The target is a bacterial protein containing a DUF4031 domain, and the binder is an antibody Fv. The site spans two loops and the neighboring helices and strands, a surface rich in tryptophan and arginine. All structures and outcomes here are model predictions, and none comes from an experiment.

Target sequence: MAVYVDSLEEWGWVLRGRVVRSCHLFCDSVDLSELHDLASRIGMRRSWFQTSRAAPHYDLTAARRAAAVQLGAIEVGRRDAVEIWRARRAAVAAVQDEQ

Starting design: VH: EVKLEESGGGLVQAGGSMKLSCVASGFTLSKYDINWVRQSPEKGLEWVAEIQSEEGLGATHYAESVKGRFSISRDDSRSTVYLQMNNLRAEDTGIYYCTRSDKGYRHFFAYWGQGTSVTVSS VL: DIVLTQSPASLAVSPGQRATISCRPSESDEDLMMKGMNWFQQKPGQPPKLLIYALRKRYSGVPARFTGSGSGTDFSLNIHPMEEDDIAMYFCQQKVNEKSTFGGGTKLEIK

This is the structural model for those sequences.
Amino acid sequence: MAVYVDSLEEWGWVLRGRVVRSCHLFCDSVDLSELHDLASRIGMRRSWFQTSRAAPHYDLTAARRAAAVQLGAIEVGRRDAVEIWRARRAAVAAVQDEQ
Amino acid sequence: EVKLEESGGGLVQAGGSMKLSCVASGFTLSKYDINWVRQSPEKGLEWVAEIQSEEGLGATHYAESVKGRFSISRDDSRSTVYLQMNNLRAEDTGIYYCTRSDKGYRHFFAYWGQGTSVTVSS
Amino acid sequence: DIVLTQSPASLAVSPGQRATISCRPSESDEDLMMKGMNWFQQKPGQPPKLLIYALRKRYSGVPARFTGSGSGTDFSLNIHPMEEDDIAMYFCQQKVNEKSTFGGGTKLEIK
């Protein structure tokens, strides 16, 4: 299982009165435990977890992105990120059909 | 010119159903998230539903007040977004706007249609 | 869920003076990112129009007399100098945790 970060971009997020660049921290697994573990180790609170996009993720600023990479997160471009999200969504659907 | 045109509103009995359409022109619909926002004198502006772009894999999200009753969908080949409204209640009465972000989802609600009026009678 | 409380509900301001509209989220976290605070203007018979996004950035075509500010649980839209063309309803809005929320609105009138 792997955890990934995509590129820092201006997504319109504001932190402490300032516009910030951010990226997405996400994984390729139906089981999210490794994603949450890595997020906790870089100082993210569980309440910051997002499910509003194609994949469950955390939004990271530059400092936390660098920390995630040091802990083994794999840097990916946007095209590869979308393919990972698509593959994970298909895997989630397959588990739900078995139930 | 970016343009959003809502249609399908009107008068409906409580418990009934209605389907709204939002026809997009002047941009490639599949590249953008689309939202429905409604407005009433009593509640003001109220976000209703979102459907994400192709890049967001068409993910949908709903306000708690409509979850289970409303369904948003898109047909990018027809440049149209739909809002299916079931089990309508008096509190669903209002003007329904279709909205688009600017430059992906970075500026929410940058473009608005003129709205379509929905009246739910008891 | 976060509720945005706008105040005042109605405000009358003389032309040339300063109008200040407040927006207060029910919850705040110093380290929580949000999309907003955004501000919209709505004139009678028209859809809302985006004025301010990402706290203080003016959308295209919006005059410099409109400014946004704030942090935490205290955000404001400032209009100075007030002009007759600014008579409208004003709404704040933010997106947090997948959900968009609007304030209840403030009616701005000529005093």
């Amino acid at each position: 299982m792997a955890v990934y970060v995509d590129s820092l971009e201006e997504w319109g997020w504001v932190l402490r009165g300032r516009v910030v660049r951010s990226c997405h921290l996400f994984c390729d697994s139906v089981d999210l435990s490794e994603l949450h573990d890595l997020a906790s180790r870089i100082g993210m609170r569980r309440s910051w977890f997002q499910t509003s996009r194609a994949a469950p993720h955390y939004d990271l600023t530059a400092a936390r992105r660098a920390a995630a990479v040091q802990l083994g997160a794999i840097e990916v471009g946007r095209r590869d990120a979308v393919e990972i999200w698509r593959a994970r969504r298909a895997a989630v659907a397959a588990v739900q059909d078995e139930q | 010119e970016v343009k959003l045109e809502e249609s399908g509103g009107g008068l409906v009995q409580a418990g009934g159903s209605m389907k709204l359409s939002c026809v997009a022109s002047g941009f490639t619909l599949s590249k953008y998230d689309i939202n429905w926002v409604r407005q009433s004198p009593e509640k003001g502006l109220e976000w209703v539903a979102e459907i994400q772009s192709e890049e967001g894999l068409g993910a949908t999200h709903y306000a708690e007040s409509v979850k289970g009753r409303f369904s948003i969908s898109r047909d990018d080949s027809r440049s149209t977004v739909y809002l299916q409204m079931n089990n309508l209640r008096a509190e669903d009465t209002g003007i329904y706007y279709c909205t688009r972000s600017d430059k992906g989802y970075r500026h929410f609600f940058a473009y608005w249609g003129q709205g379509t009026s929905v009246t739910v009678s008891s | 869920d976060i509720v945005l409380t706008q105040s005042p509900a109605s405000l009358a301001v003389s032309p040339g003076q300063r109008a200040t509209i407040s927006c207060r989220p029910s919850e705040s976290d110093e380290d929580l990112m949000m999309k907003g605070m955004n501000w919209f203007q709505q004139k009678p018979g028209q859809p809302p129009k985006l004025l301010i996004y990402a706290l203080r950035k003016r959308y295209s075509g919006v005059p410099a007399r409109f400014t946004g500010s704030g942090s935490g649980t205290d955000f404001s839209l400032n209009i100075h100098p007030m002009e007759e063309d600014d008579i409208a309803m004003y709404f704040c809005q933010q997106k947090v945790n997948e959900k968009s929320t609007f304030g209840g609105g403030t009616k701005l009138e000529i005093k």

Heavy and light chain residues carry the prefixes H: and L:, while target residues have none. Numbering runs sequentially along each chain and follows no antibody scheme. At the start, CDR-H2 lies against Ala54 and the helix running through Arg78 and Arg89, CDR-L1 follows the loop from Trp11 to Arg16, and CDR-L3 meets Gln50 through Ser52. Each trial is compared with the parent, the best design so far.

The first trial is H:L57K, and predicted affinity decreases sharply. In the parent, H:Leu57 of CDR-H2 nestles against Ala54, Trp85, Arg86 and Arg89, and its backbone hydrogen bonds to Arg89. The model cannot place the variant reliably, so its contacts are unknown. Lysine probably fits this partly hydrophobic patch less well, and it brings a positive charge close to the arginines.

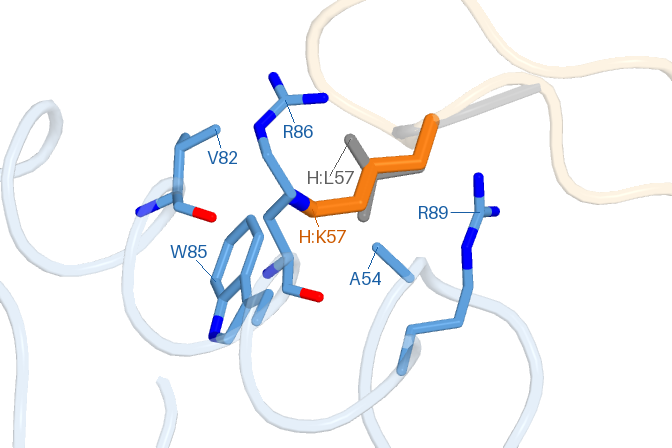
H:L57K laid onto the parent's pose near Ala54, Trp85, Arg86 and Arg89, with the old side chain gray, the new one orange and target residues blue. The close-ups each come from a single predicted structure, whose polar contacts are dashed; the text counts only contacts that most of the models share.

Next comes H:R106A in CDR-H3, which ranks worse. The arginine rests against Trp11, a pairing that can offer both stacking and cation–π attraction. Alanine can supply neither, a plausible cost, although the variant's pose is too uncertain to confirm it.

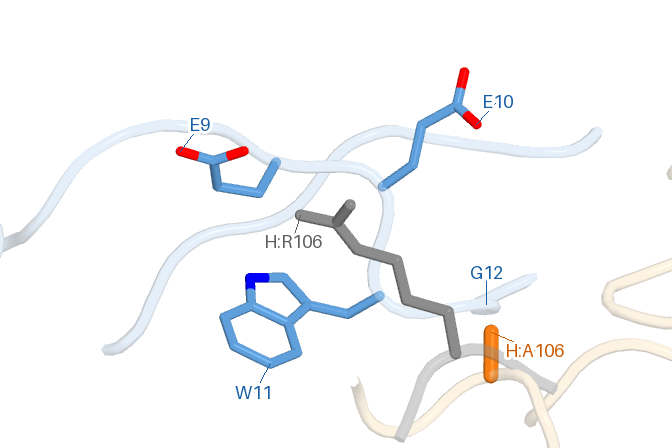
H:R106A beside Glu10, Trp11 and Gly12.

The combination of H:L57V, L:G36K and L:E98I comes out far behind in the prediction. Valine shortens the side chain facing Trp85, lysine adds bulk where L:Gly36 only grazes Val14, and isoleucine cannot make the side-chain hydrogen bonds that L:Glu98 offers Thr51 and Ser52. No dependable pose emerges, and any of the three could be responsible.

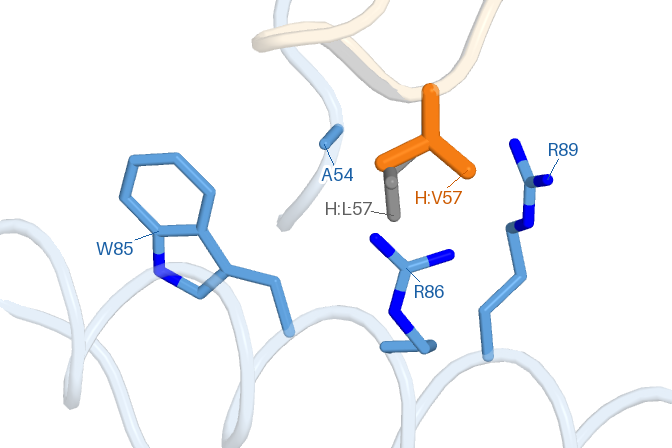
H:L57V laid onto the parent's pose, with Ala54, Trp85, Arg86 and Arg89.

With H:Y105F, H:R106S and L:D31S together, predicted affinity decreases. H:Tyr105 has no consistent contact in the parent, but H:Arg106 touches Trp11, and L:Asp31 forms a salt bridge with Arg16 while leaning on Trp48. The serines remove both reach and charge. The resulting pose is uncertain, and the effects cannot be separated.

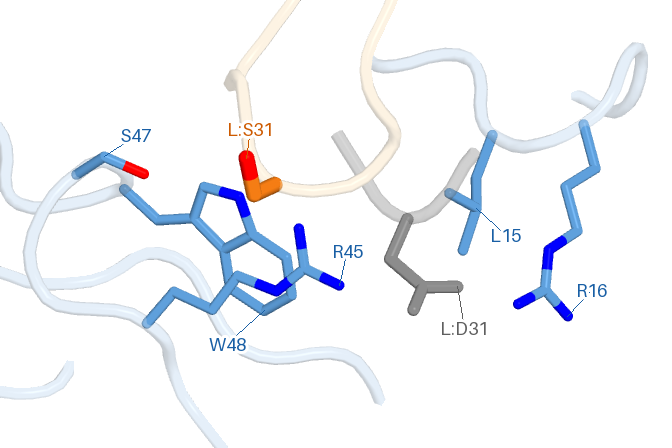
L:D31S laid onto the parent's pose, near Arg16, Arg45 and Trp48.

On its own, L:D31E is predicted to diminish binding. Glutamate keeps the charge that pairs with Arg16 but holds it one methylene farther out, and the model no longer settles on a pose. This suggests that the CDR-L1 position depends on aspartate's geometry as well as its charge.

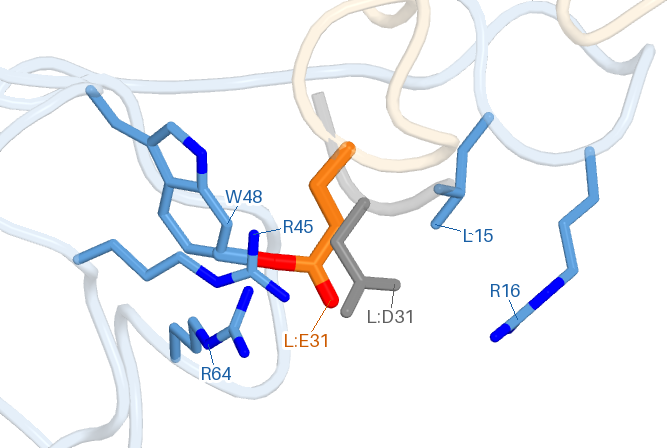
L:D31E among Arg16, Arg45 and Trp48.

The pair H:A59Y and L:G36K ranks much worse. Both original residues are tiny and only brush the target, H:Ala59 at Arg53 and L:Gly36 at Val14. Larger side chains may crowd the interface or distort the loops, though there is no trustworthy pose to check. L:G36K has now appeared in two large losses without being tested alone.

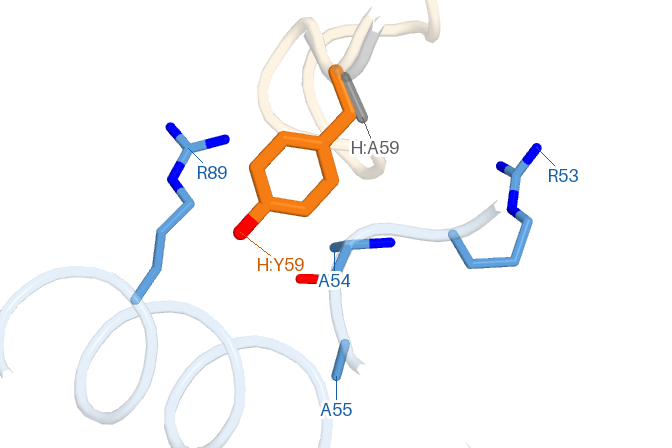
H:A59Y laid onto the parent's pose, near Arg53, Ala54 and Arg89.

L:L32K in CDR-L1 is predicted to be beneficial and enters the parent. Lysine lies against Trp48 just as leucine does, its methylenes providing a nonpolar surface and its charged tip possibly favoring the aromatic ring. Next door, L:Met33 gains contacts with Val20, Ser22 and Thr61, so the benefit may come partly from a better seated loop.

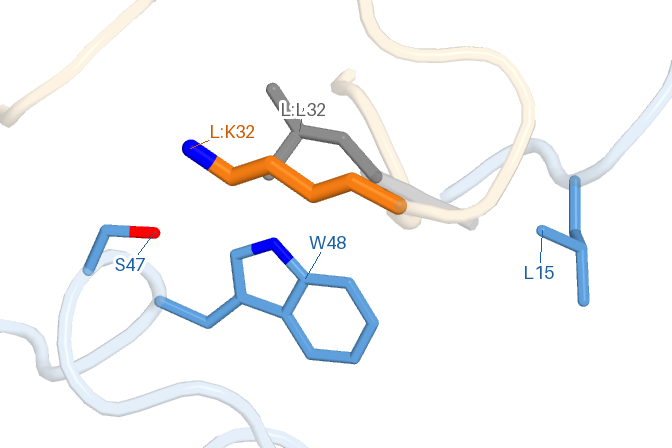
L:L32K with Leu15, Ser47 and Trp48.

Farther along that loop, L:K35Q increases predicted affinity and is kept. Glutamine preserves the hydrogen bond to the Trp11 backbone and the contact with Trp13, and it also reaches Gly12. A neutral polar side chain appears to sit more comfortably along this stretch of target backbone.

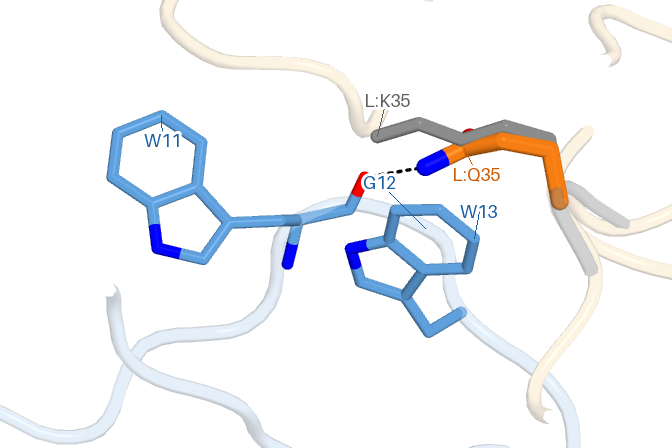
L:K35Q along Trp11, Gly12 and Trp13.

The following trial, H:R106K, comes out behind in the prediction. In the current parent the arginine only skims Glu10, and lysine makes fuller contact there. Elsewhere, L:Asp29 gains hydrogen bonds to the backbone of Arg16 and Gly17 but loses its salt bridge with Arg45. L:Asp31 also loses Arg16, and L:Met33 loses Leu60. Those distant losses may outweigh the gains, so the arginine stays.

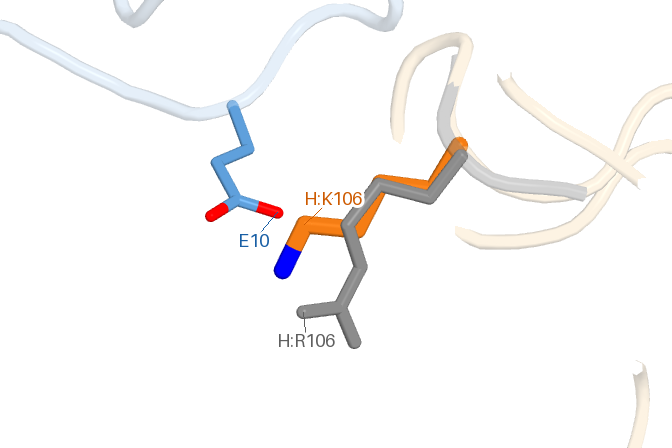
H:R106K next to Glu10.

Combining H:E55W, H:L57Y and L:D29Q is predicted to be strongly deleterious. The edits remove the acids that pair with Arg78 and Arg45, from H:Glu55 and L:Asp29 respectively, and put a bulky ring in place of the leucine beside Trp85. The model finds no convincing pose. Lost charge pairing and crowding are both reasonable suspects.

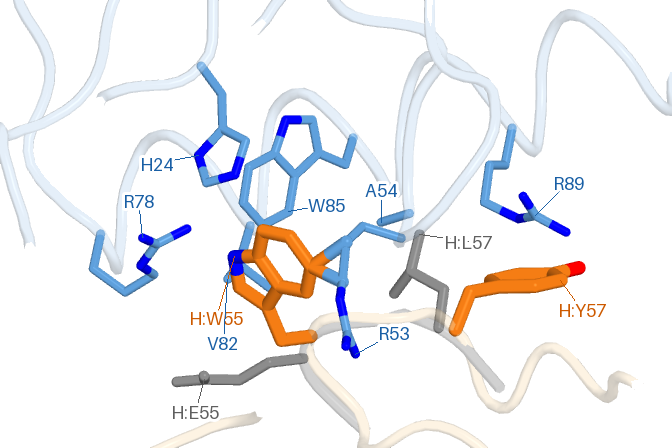
H:L57Y and H:E55W near Arg78, Val82, Trp85 and Arg89.

The set H:G56F, L:Q35S and L:K95R ranks better, and all three edits carry forward. In CDR-H2, where glycine hardly reaches Ala54, H:Phe56 now meets Trp11, His24, Arg78 and Trp85, a largely aromatic setting that should suit a phenyl ring. In CDR-L3, L:Arg95 lies against Trp13, where lysine has no lasting contact. L:Ser35, however, gives up the hydrogen bond to Trp11 and only grazes the loop.

Salt bridges shift too, with H:Glu54 gaining Arg86 while L:Asp29 and L:Asp31 lose Arg45. The new contacts with aromatic residues are an appealing explanation, but no edit is tested separately.

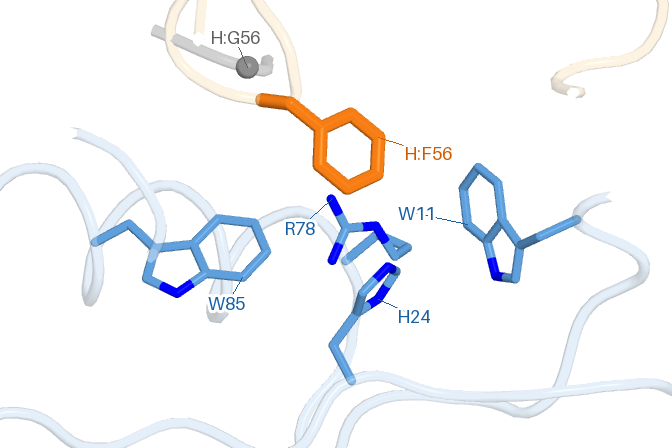
H:G56F among Trp11, His24, Arg78 and Trp85.

After L:D29R, predicted affinity decreases steeply. In this parent, the CDR-L1 aspartate touches Leu15 and Arg16 and hydrogen bonds to the backbone of Arg16 and Gly17. Arginine keeps no stable contact, and the salt bridges from L:Asp31 to Arg16 and from H:Glu54 to Arg86 also disappear. Replacing an acid with a base probably turns attraction to this arginine-rich region into repulsion.

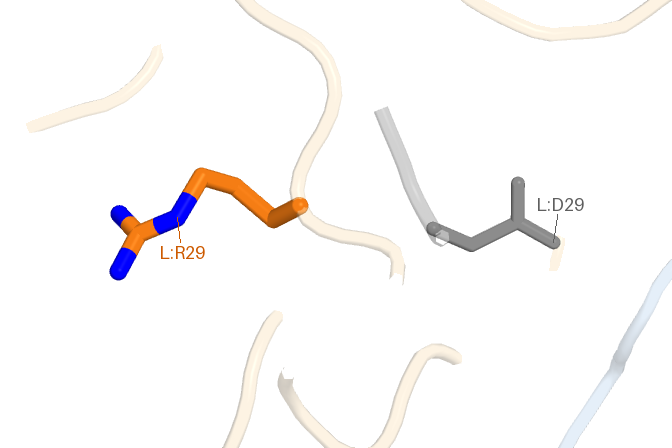
L:D29R with the parent laid onto the new pose, where no target residue is close enough to be drawn.

L:M34V is predicted to boost binding and becomes the new parent. Both residues make the same backbone-to-backbone hydrogen bond with Val14, so the direct contact does not explain the gain. Beta-branched valine may steady an extended conformation of CDR-L1. In keeping with that idea, L:Asp29 regains Arg45 and L:Asp31 touches Trp48, while L:Arg56 in nearby CDR-L2 hydrogen bonds to the Gly17 backbone.

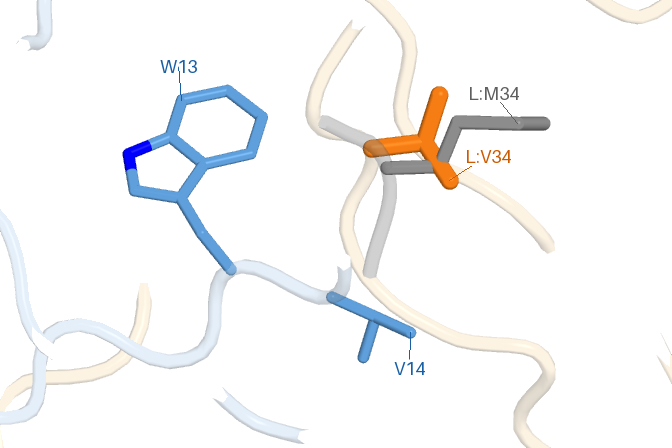
L:M34V beside Trp13 and Val14.

Together, H:K103H and L:N97S rank far worse. In CDR-H3, H:Lys103 makes glancing contact with Glu10, which histidine loses. In CDR-L3, L:Asn97 now hydrogen bonds to the Ser47 backbone, whereas the shorter serine only brushes Trp13 and Gln50. Weaker charge attraction or the missing hydrogen bond could contribute, though these modest changes do not clearly account for so large a drop.

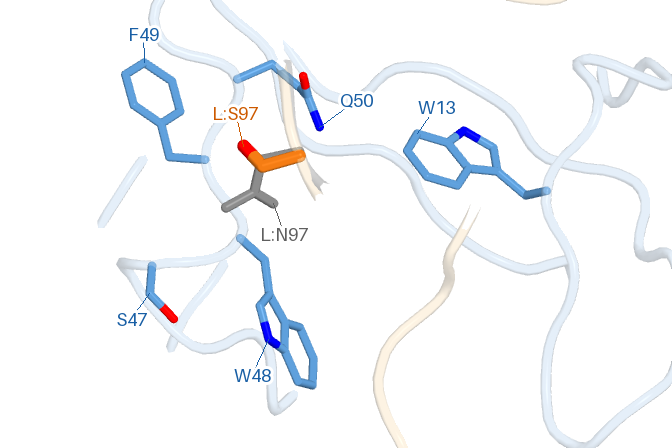
L:N97S near Trp13, Ser47 and Gln50.

H:R106K paired with L:E98T comes out ahead in the prediction, and both are kept. Lysine, like arginine in this parent, makes only slight contact with Trp11. Threonine trades glutamate's hydrogen bond to Thr51 for a close fit against Gln50. Meanwhile L:Asn97 gains a hydrogen bond to the Phe49 backbone, and L:Ser35 bonds to the Gly12 backbone and settles against Trp13. H:R106K ranks worse alone on an earlier parent, which hints that threonine helps, but the background has changed too, so the credit remains open.

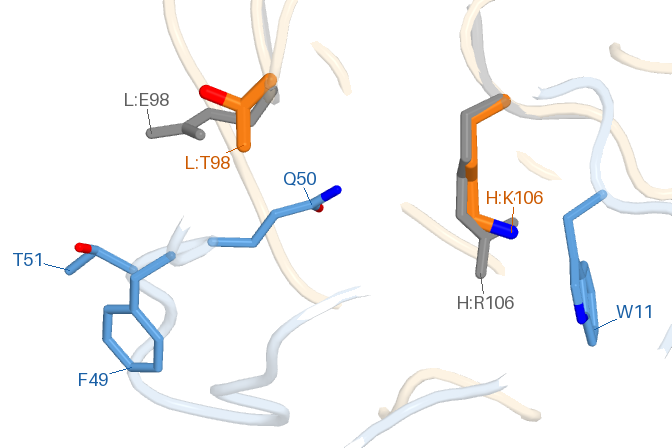
L:E98T and H:R106K with Trp11, Phe49, Gln50 and Thr51.

That design is the best overall, ranking far better than the start and having a confidently predicted interface. Its net edits are H:G56F, H:R106K, L:L32K, L:M34V, L:K35S, L:K95R and L:E98T.

Final design: VH: EVKLEESGGGLVQAGGSMKLSCVASGFTLSKYDINWVRQSPEKGLEWVAEIQSEEFLGATHYAESVKGRFSISRDDSRSTVYLQMNNLRAEDTGIYYCTRSDKGYKHFFAYWGQGTSVTVSS VL: DIVLTQSPASLAVSPGQRATISCRPSESDEDKMVSGMNWFQQKPGQPPKLLIYALRKRYSGVPARFTGSGSGTDFSLNIHPMEEDDIAMYFCQQRVNTKSTFGGGTKLEIK

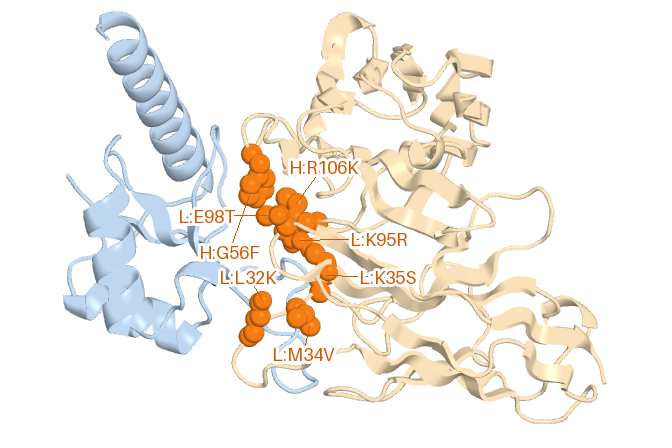
The final complex, with the target pale blue, the binder pale orange and side chains that differ from the start shown as orange spheres.

For this target, the predictions favor acids facing the arginines and close packing against the tryptophans. In CDR-H2, that means H:Glu55 paired with Arg78, an aromatic H:Phe56 among Trp11, His24 and Trp85, and a medium-sized hydrophobic H:Leu57 beside Trp85. In CDR-L1, it means short acids at L:Asp29 and L:Asp31 for Arg45 and Arg16, L:Lys32 against Trp48, and L:Met33 reaching Trp13, Leu15 and Val20. L:Val34 and a neutral polar residue at L:35 hydrogen bond to the target's backbone. CDR-L3 adds L:Arg95 against Trp13, L:Asn97 bonding to the backbone of Ser47 and Phe49, and L:Thr98 at Gln50.

The predictions disfavor a positive charge at H:57 or L:29, a longer acid at L:31 and truncation of H:106 to alanine. Adding bulk at H:59 and L:36, removing the acid at H:55 and shortening L:Asn97 also call for caution, although that evidence comes only from combined edits.